A nanobody against an Actinomadura ATP-binding protein

The starting design is a 118-residue nanobody (VHH) that sits across a helix and the adjoining strands of its target, an ATP-binding protein from Actinomadura. All structures and changes in binding described here come from a computational model that evaluates predicted interfaces, and none is measured.

Target sequence: MTDTIVLKPVPESIKTARDAVSLVASVWGINDYIPRVVVSELVTNAVRHSAPDDHIVVRAYQMNGKRFIEVWDQADGMPRTQTPAETDECGRGLILLSFLVERWGVRPLNERGKVVYAELRP

Starting design: QVQLQESGGGLVQAGGSLRLSCAASGTINSNYLMGWYRQAPGKERELVAGILNSGFTVYADSVKSRFTISRDNAKNTVYLQMNSLKPEDTAVYYCAARRLEPNSPFYWGQGTQVTVSS

Predicted structure:
């Protein structure tokens, strides 16, 4: 099952993304906690690096028995997994992702932008 | 590669404490995270606590203030101090490690049983 939503790069879009993946998790028959955390971190990163006129695309899908959450943006900045400063709440999210998902990665898009993806744990 | 050995599990009364240890061997360096995960019967494996070489830590909400993760980098050993244990903490506890790079696999220990009786 695939669900796709297009969002503006504003903080309010994070809630919309979380609610969308909760619905997808329900369809998949899995707990929505990890999917909600994952999409929150990915969309937060996309919002931070997007211009106001950009769009963000969130996709959640299954392929070959594996579940994925992807966030597409139009920014070229790479996500960071470096240890954040103690008070830097934004940097901690990508490290949290490394504890929670089977794997994550980034692939560039042809013209500009990138996809940050996460494969959920079984 | 990386091998992980857990110890310290067992049976304990509710309200009691246990300390889990995880010794890592192989090529562990500052570019690795380490953590404790748990899996109760019929449930999914979940993160309990994680730690980076820098000392930065994360905790599941259900264990905040009761559990403390720490690391001895000289011994490549990670500890989980579990206080105020509850029956719902009963699970197999797994030590895990992975590189902080994209597409890095987890390395898992074999697990240690923690049973909290009421």
């Amino acid at each position: 099952m695939t669900d796709t939503i297009v969002l503006k790069p504003v903080p309010e879009s994070i809630k919309t993304a979380r609610d969308a993946v909760s619905l997808v998790a329900s369809v998949w028959g899995i707990n929505d906690y990890i999917p909600r955390v994952v999409v929150s971190e990915l969309v937060t990163n996309a919002v931070r690096h997007s211009a106001p006129d950009d769009h963000i695309v969130v996709r959640a899908y299954q392929m070959n028995g594996k579940r994925f959450i992807e966030v597409w943006d139009q920014a070229d900045g790479m996500p960071r997994t470096q240890t954040p400063a103690e008070t830097d709440e934004c940097g901690r999210g990508l490290i949290l992702l490394s504890f929670l998902v089977e794997r994550w990665g980034v692939r560039p898009l042809n013209e500009r932008g990138k996809v940050v993806y996460a494969e959920l744990r079984p | 590669q990386v091998q992980l050995q857990e110890s310290g599990g067992g049976l304990v009364q509710a309200g009691g404490s246990l300390r889990l240890s995880c010794a890592a061997s192989g090529t562990i360096n500052s570019n690795y995270l380490m953590g404790w995960y748990r899996q109760a019967p019929g449930k999914e494996r979940e993160l309990v606590a994680g730690i980076l070489n820098s000392g930065f830590t994360v905790y599941a909400d259900s264990v905040k203030s009761r559990f403390t993760i720490s690391r001895d980098n000289a011994k490549n050993t990670v500890y989980l101090q579990m206080n105020s244990l509850k029956p719902e903490d009963t699970a197999v506890y797994y030590c895990a490690a992975r590189r902080l790079e994209p597409n890095s696999p987890f390395y898992w220990g074999q697990g240690t049983q923690v049973t909290v009786s009421s």

Residues are numbered sequentially along each chain, not by an antibody convention. On the helix, target Phe99 is surrounded by binder Leu33 from CDR1, Leu52 and Val58 from CDR2, Phe106 from CDR3 and Leu47 from the framework, while binder Tyr37 hydrogen-bonds to its backbone. Further along the helix, binder Phe56 rests against target Arg92 and Ile95.

In CDR3, Arg98 hydrogen-bonds to the target backbone at Ser98, Val101 and Glu102. Binder Pro102 lies against target Trp104, and binder Asn103 forms a main-chain hydrogen bond with that tryptophan and also bonds to target Tyr117. Target Arg121 meets framework Trp108 and lies near the like charge of binder Arg45. This design is the first incumbent, the best so far, on which each trial is built and against which it is judged.

1. M34L leaves predicted binding about the same. Methionine and leucine at this CDR1 position both only graze target Phe99, so one hydrophobic side chain replaces another with little change at the interface. The starting design remains the incumbent.

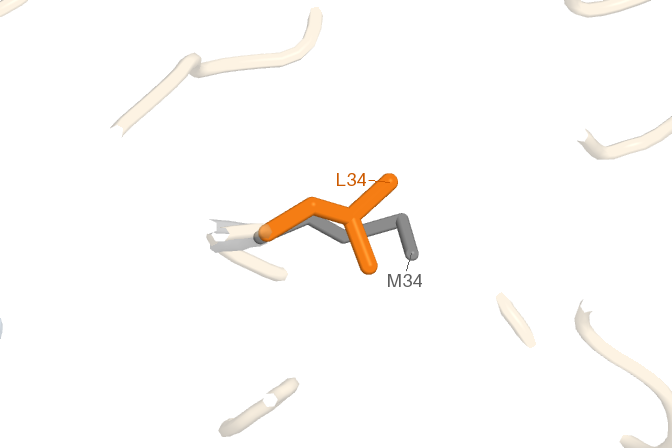
M34L, with the old side chain in gray and the new in orange; target residues, blue in the close-ups, are too distant to appear here. Dashes in these pictures mark polar contacts in a single prediction; the text goes by what most predictions agree on, which may be fewer bonds.

2. L100T, in CDR3, is predicted to impair binding. The leucine makes marginal contact with target Thr81, and the smaller, more polar threonine makes equally marginal contact with target Trp104. Such faint contacts do not explain the loss, and the mutation is dropped.

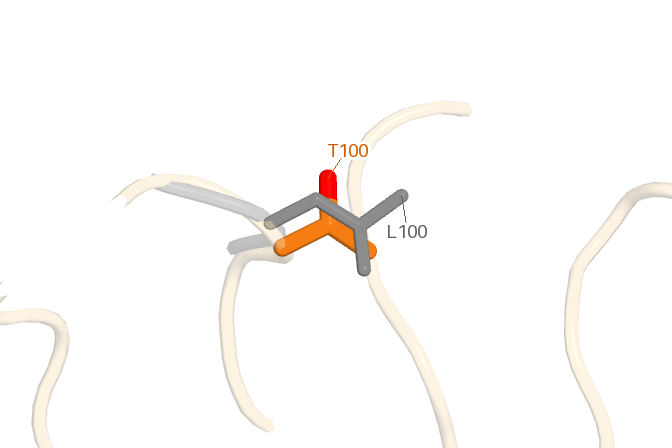
L100T, with no target residue near enough to be drawn.

3. With L33V, computed binding goes down sharply. The CDR1 leucine lies against target Ser98 and Phe99, whereas the valine variant cannot be placed on the target with confidence. Valine is also hydrophobic, but it is shorter and branches nearer the backbone, so it may fail to reach across to the helix. Leucine stays.

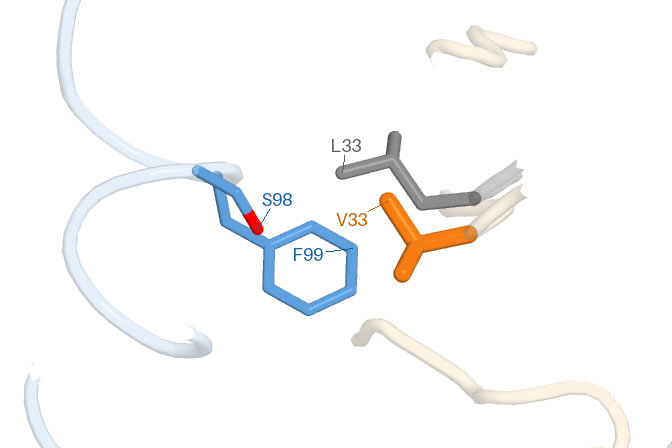
L33V beside target Ser98 and Phe99.

4. G50D brings a large predicted loss. This CDR2 glycine just brushes target Phe99, and with aspartate no reliable bound arrangement emerges. A likely reason is that the new side chain crowds the cluster around that ring and brings a charge into nonpolar surroundings. The incumbent keeps its glycine.

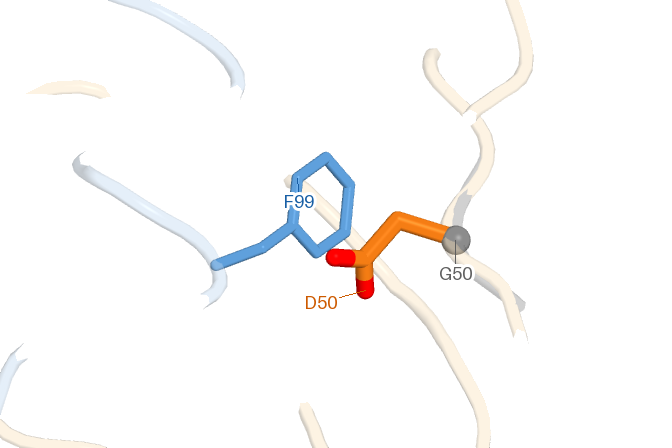
G50D near target Phe99, with the variant laid onto the earlier design's pose.

5. P102F ranks worse than the incumbent and is discarded. The CDR3 proline sits against target Trp104, while the variant's placement is uncertain. Proline both restrains a loop and fits well against aromatic faces, and the bulkier phenylalanine may disturb the loop where binder Asn103 pairs with the target strand.

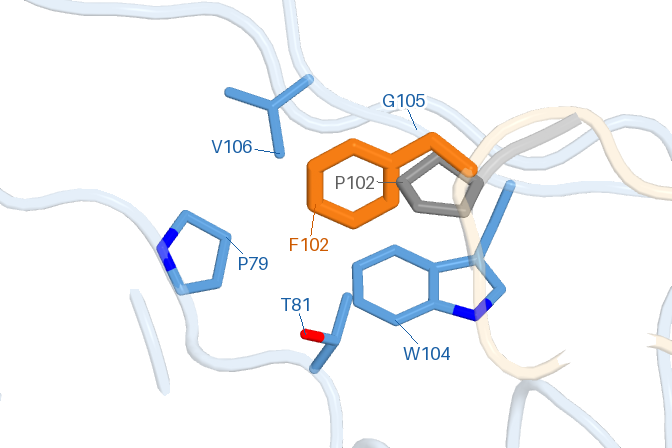
P102F with target Pro79, Thr81, Trp104, Gly105 and Val106.

6. F56Y is predicted to improve binding. The CDR2 phenylalanine rests on target Arg92 and Ile95, yet the tyrosine only skims the arginine, so the contacts do not account for the gain. Possibly a ring with a hydroxyl better suits this border between charged and nonpolar surface. The F56Y design becomes the incumbent.

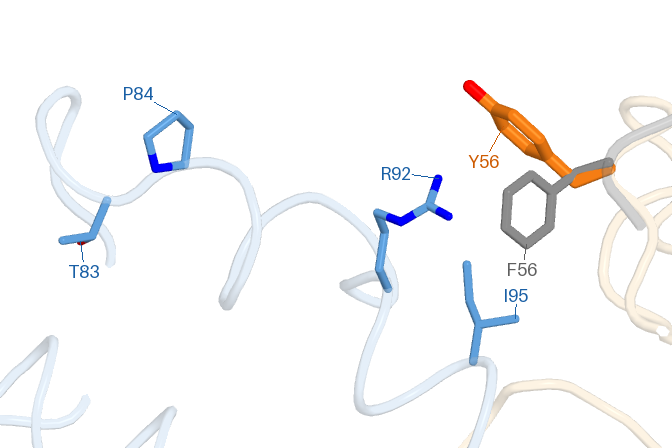
F56Y with target Thr83, Pro84, Arg92 and Ile95.

7. R98N is expected to reduce affinity greatly. The CDR3 arginine hydrogen-bonds to the backbone of target Ser98, Val101 and Glu102, where the helix ends, and the variant has no dependable pose. Helix ends expose carbonyl oxygens that suit a long, positively charged donor. Asparagine can donate hydrogen bonds but probably lacks the reach and charge, and it is not kept.

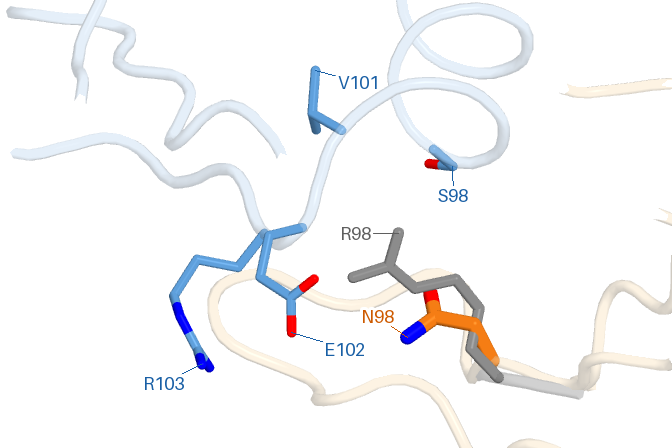
R98N with target Ser98, Val101, Glu102 and Arg103.

8. I51V/R98I ranks far worse, and neither mutation is retained. Binder Ile51 in CDR2 has only a glancing contact with target Phe99, while binder Arg98 supplies the backbone bonds at the helix end. The variant is not confidently positioned. Isoleucine's side chain cannot form those bonds, which makes R98I a plausible cause, but the trial does not separate the mutations.

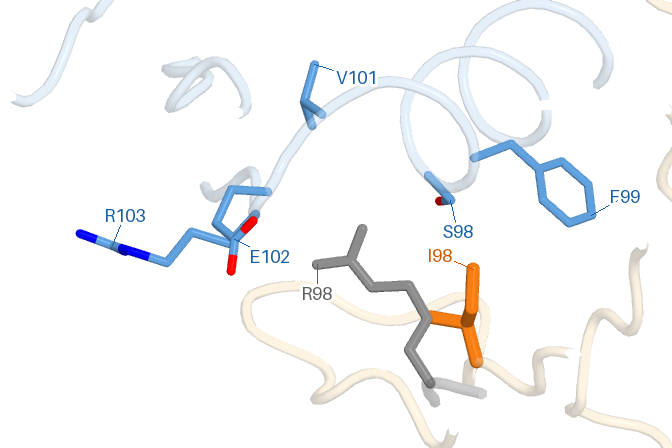
R98I with target Ser98, Phe99, Val101, Glu102 and Arg103.

9. Y56F/E101V gives a predicted loss. The restored phenylalanine leans on target Ile95 in place of tyrosine's light touch on target Arg92, and neither glutamate nor valine at CDR3 position 101 holds a steady contact. The result agrees with the preference for tyrosine in trial 6, although E101V may also contribute. The incumbent stands.

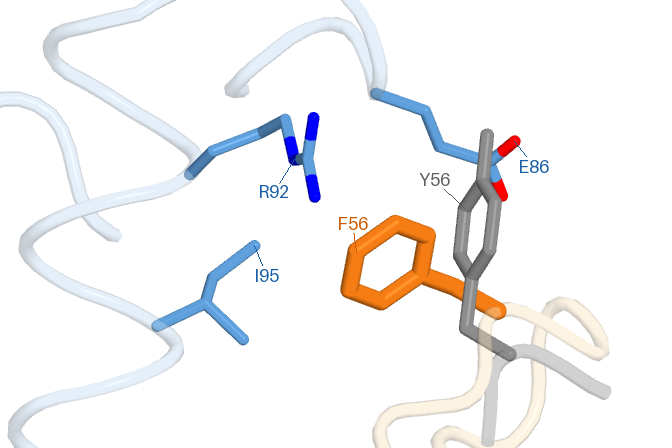
Y56F with target Glu86, Arg92 and Ile95.

10. I51P leaves computed binding essentially level. The pose shifts, and the proline settles against target Leu96 and Phe99, where isoleucine only grazes the latter. Binder Leu33 gains contact with target Ile95, binder Tyr37 gains packing against target Phe99 and Arg121, and binder Arg45 is no longer close to that arginine. However, binder Leu52 loses target Ile95 and Phe99. These changes may offset one another, and the mutation is not carried forward.

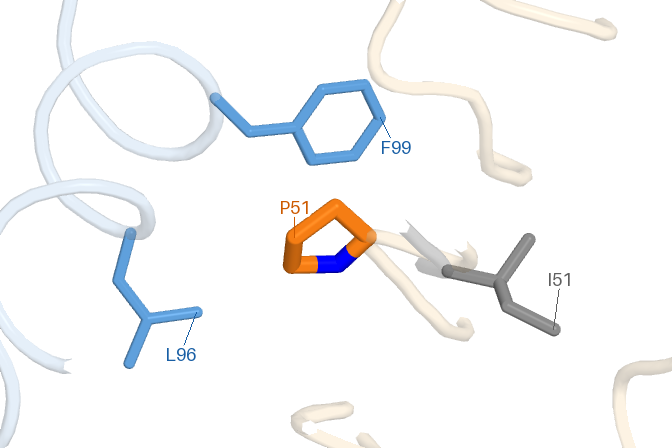
I51P with target Leu96 and Phe99, the old binder laid onto the new pose.

11. R98Y is predicted to impair binding severely. The arginine's bonds to the target backbone give way to a complex with no well-defined arrangement. Tyrosine is long and has a hydroxyl donor, so its rejection suggests that the site favors arginine's particular combination of flexibility, charge and hydrogen bonding.

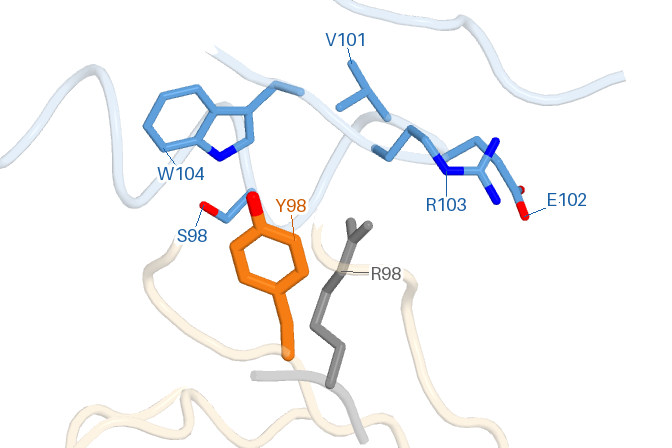
R98Y with target Ser98, Val101, Glu102, Arg103 and Trp104.

12. Under Y56D, computed binding goes down. Tyrosine lightly touches target Arg92, but aspartate finds no lasting contact despite its complementary charge. With phenylalanine also ranking below tyrosine, the position seems to prefer a ring and a polar tip together. Binder Tyr56 is retained.

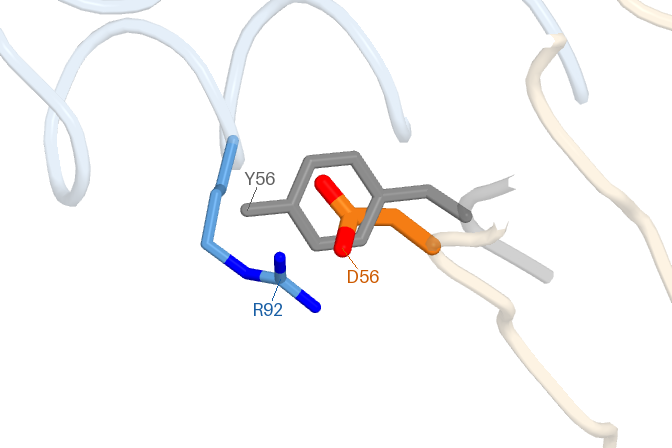
Y56D beside target Arg92.

13. L100I/S104K makes no appreciable difference to predicted binding. In CDR3, isoleucine skims target Ser98 and Trp104 just as the incumbent's leucine does. The serine brushes target Glu102 and Arg103, and the lysine brushes only the glutamate, with no evident salt bridge. Both positions stay peripheral, and the incumbent is unchanged.

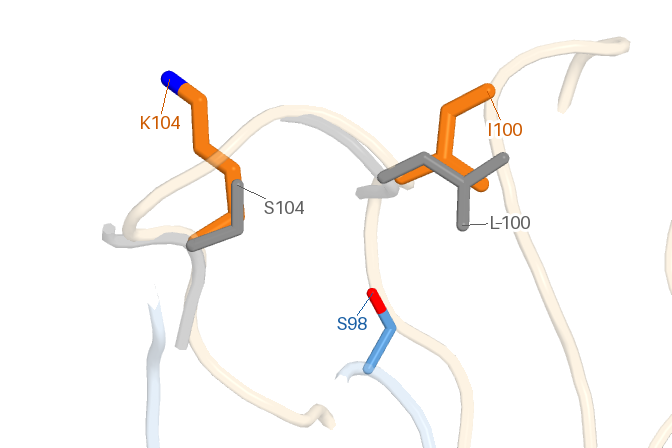
L100I/S104K with target Ser98.

14. P102N/F106L produces a large predicted loss and is set aside. In the incumbent, binder Pro102 meets target Trp104 and binder Phe106 meets target Phe99, whereas the variant has no trustworthy placement. Removing ring-to-ring packing at both strand and helix probably undermines CDR3, though the share of each mutation is unknown.

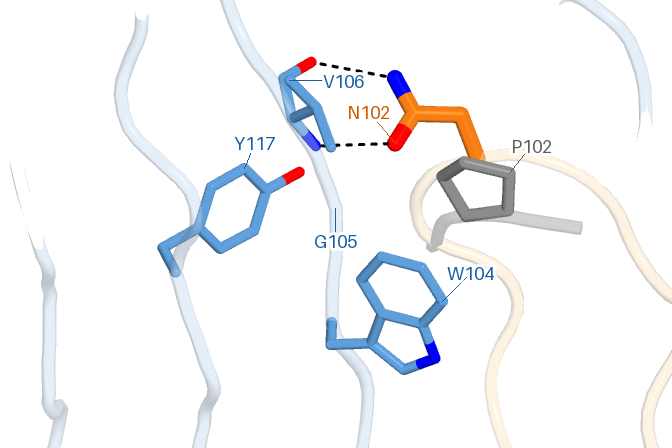
P102N with target Trp104, Gly105, Val106 and Tyr117.

15. L52V/L100Y ranks about even with the incumbent. Where the CDR3 leucine only skims the surface, tyrosine lies against target Pro84, Leu94, Ile95 and Ser98 and hydrogen-bonds to the backbone of target Gly91. In CDR2, valine keeps leucine's contact with target Ile95 but loses target Phe99, and binder Leu33 loses target Ser98. The added contacts may simply balance the lost ones, and the pair is not adopted.

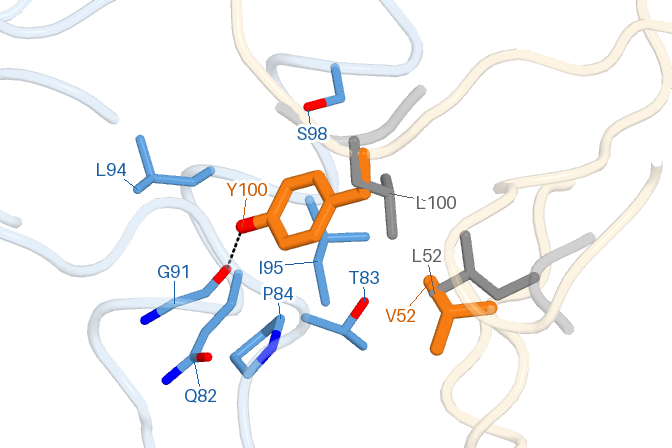
L52V/L100Y with target residues including Pro84, Gly91, Leu94, Ile95 and Ser98.

16. L52A/L100F is expected to enhance affinity. In CDR3, leucine's faint contacts give way to phenylalanine packed against target Thr83, Glu86, Gly91, Leu94 and Ile95, with a backbone hydrogen bond to that threonine. In CDR2, alanine gives up leucine's packing against target Ile95 and Phe99 and only grazes target Glu86 and Ile95. Elsewhere, binder Ser54 gains a backbone hydrogen bond to target Glu86, binder Tyr37 closes against target Phe99, and binder Leu33 trades target Ser98 for Ile95. The ring may fill the space between the target's loop and helix while alanine lets that loop approach CDR2, but neither mutation is tested alone. Both join F56Y in the new incumbent.

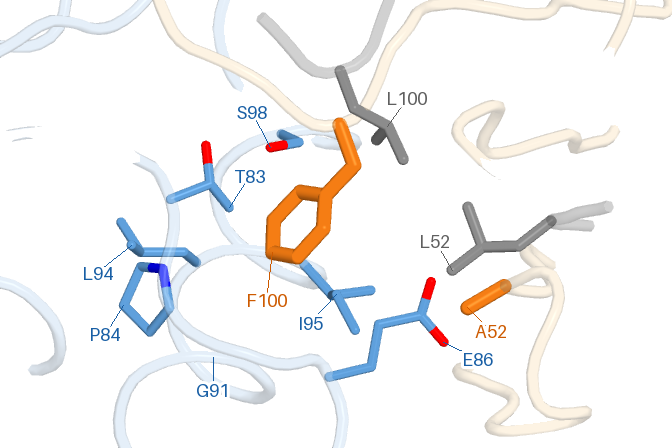
L52A/L100F with target residues including Thr83, Glu86, Gly91, Leu94 and Ile95.

17. M34L, made on this new incumbent, has a neutral effect on predicted binding. As in trial 1, either side chain makes only slight contact with target Phe99, so the position appears to remain marginal to the interface. Methionine stays.

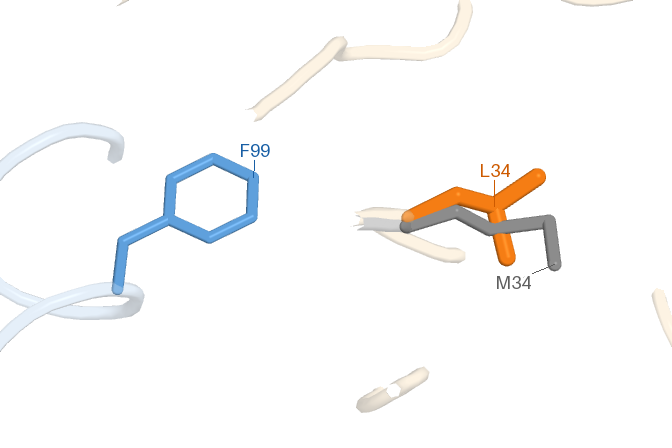
M34L near target Phe99.

The best design overall is that of trial 16, which carries L52A/F56Y/L100F. It ranks far better than the starting design in predicted binding, and its interface is modelled with moderate confidence.

Final design: QVQLQESGGGLVQAGGSLRLSCAASGTINSNYLMGWYRQAPGKERELVAGIANSGYTVYADSVKSRFTISRDNAKNTVYLQMNSLKPEDTAVYYCAARRFEPNSPFYWGQGTQVTVSS

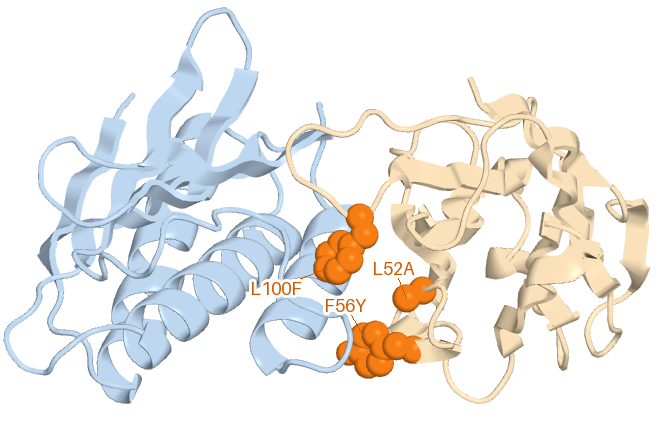
The final complex, with the target in pale blue, the binder in pale orange and the side chains of L52A/F56Y/L100F as orange spheres.

Against this target, the predictions favor a close-fitting, largely nonpolar enclosure for target Phe99, built from binder Leu33, Tyr37, Leu47, Val58 and Phe106. They favor arginine at binder position 98 to bond to the backbone at the helix end, and proline at 102 against target Trp104, beside the strand pairing of binder Asn103. Tyrosine is the preferred residue of those tried at binder position 56, and in the final model it lies against target Arg92 and Ile95. Phenylalanine at binder position 100, together with alanine at 52, extends the interface to the target loop around Thr83 and Glu86, although the similar pairing of tyrosine and valine brings no predicted gain.

On the binder, the predictions most strongly disfavor replacing Arg98, shortening Leu33 to valine, putting aspartate at Gly50, and changing Pro102 and Phe106 together. They also disfavor phenylalanine at 102, threonine at 100 and aspartate at 56. Overall, they favor preserving the contacts around target Phe99, the helix end and the strand, and adding packing where the target's helix meets the neighboring loop.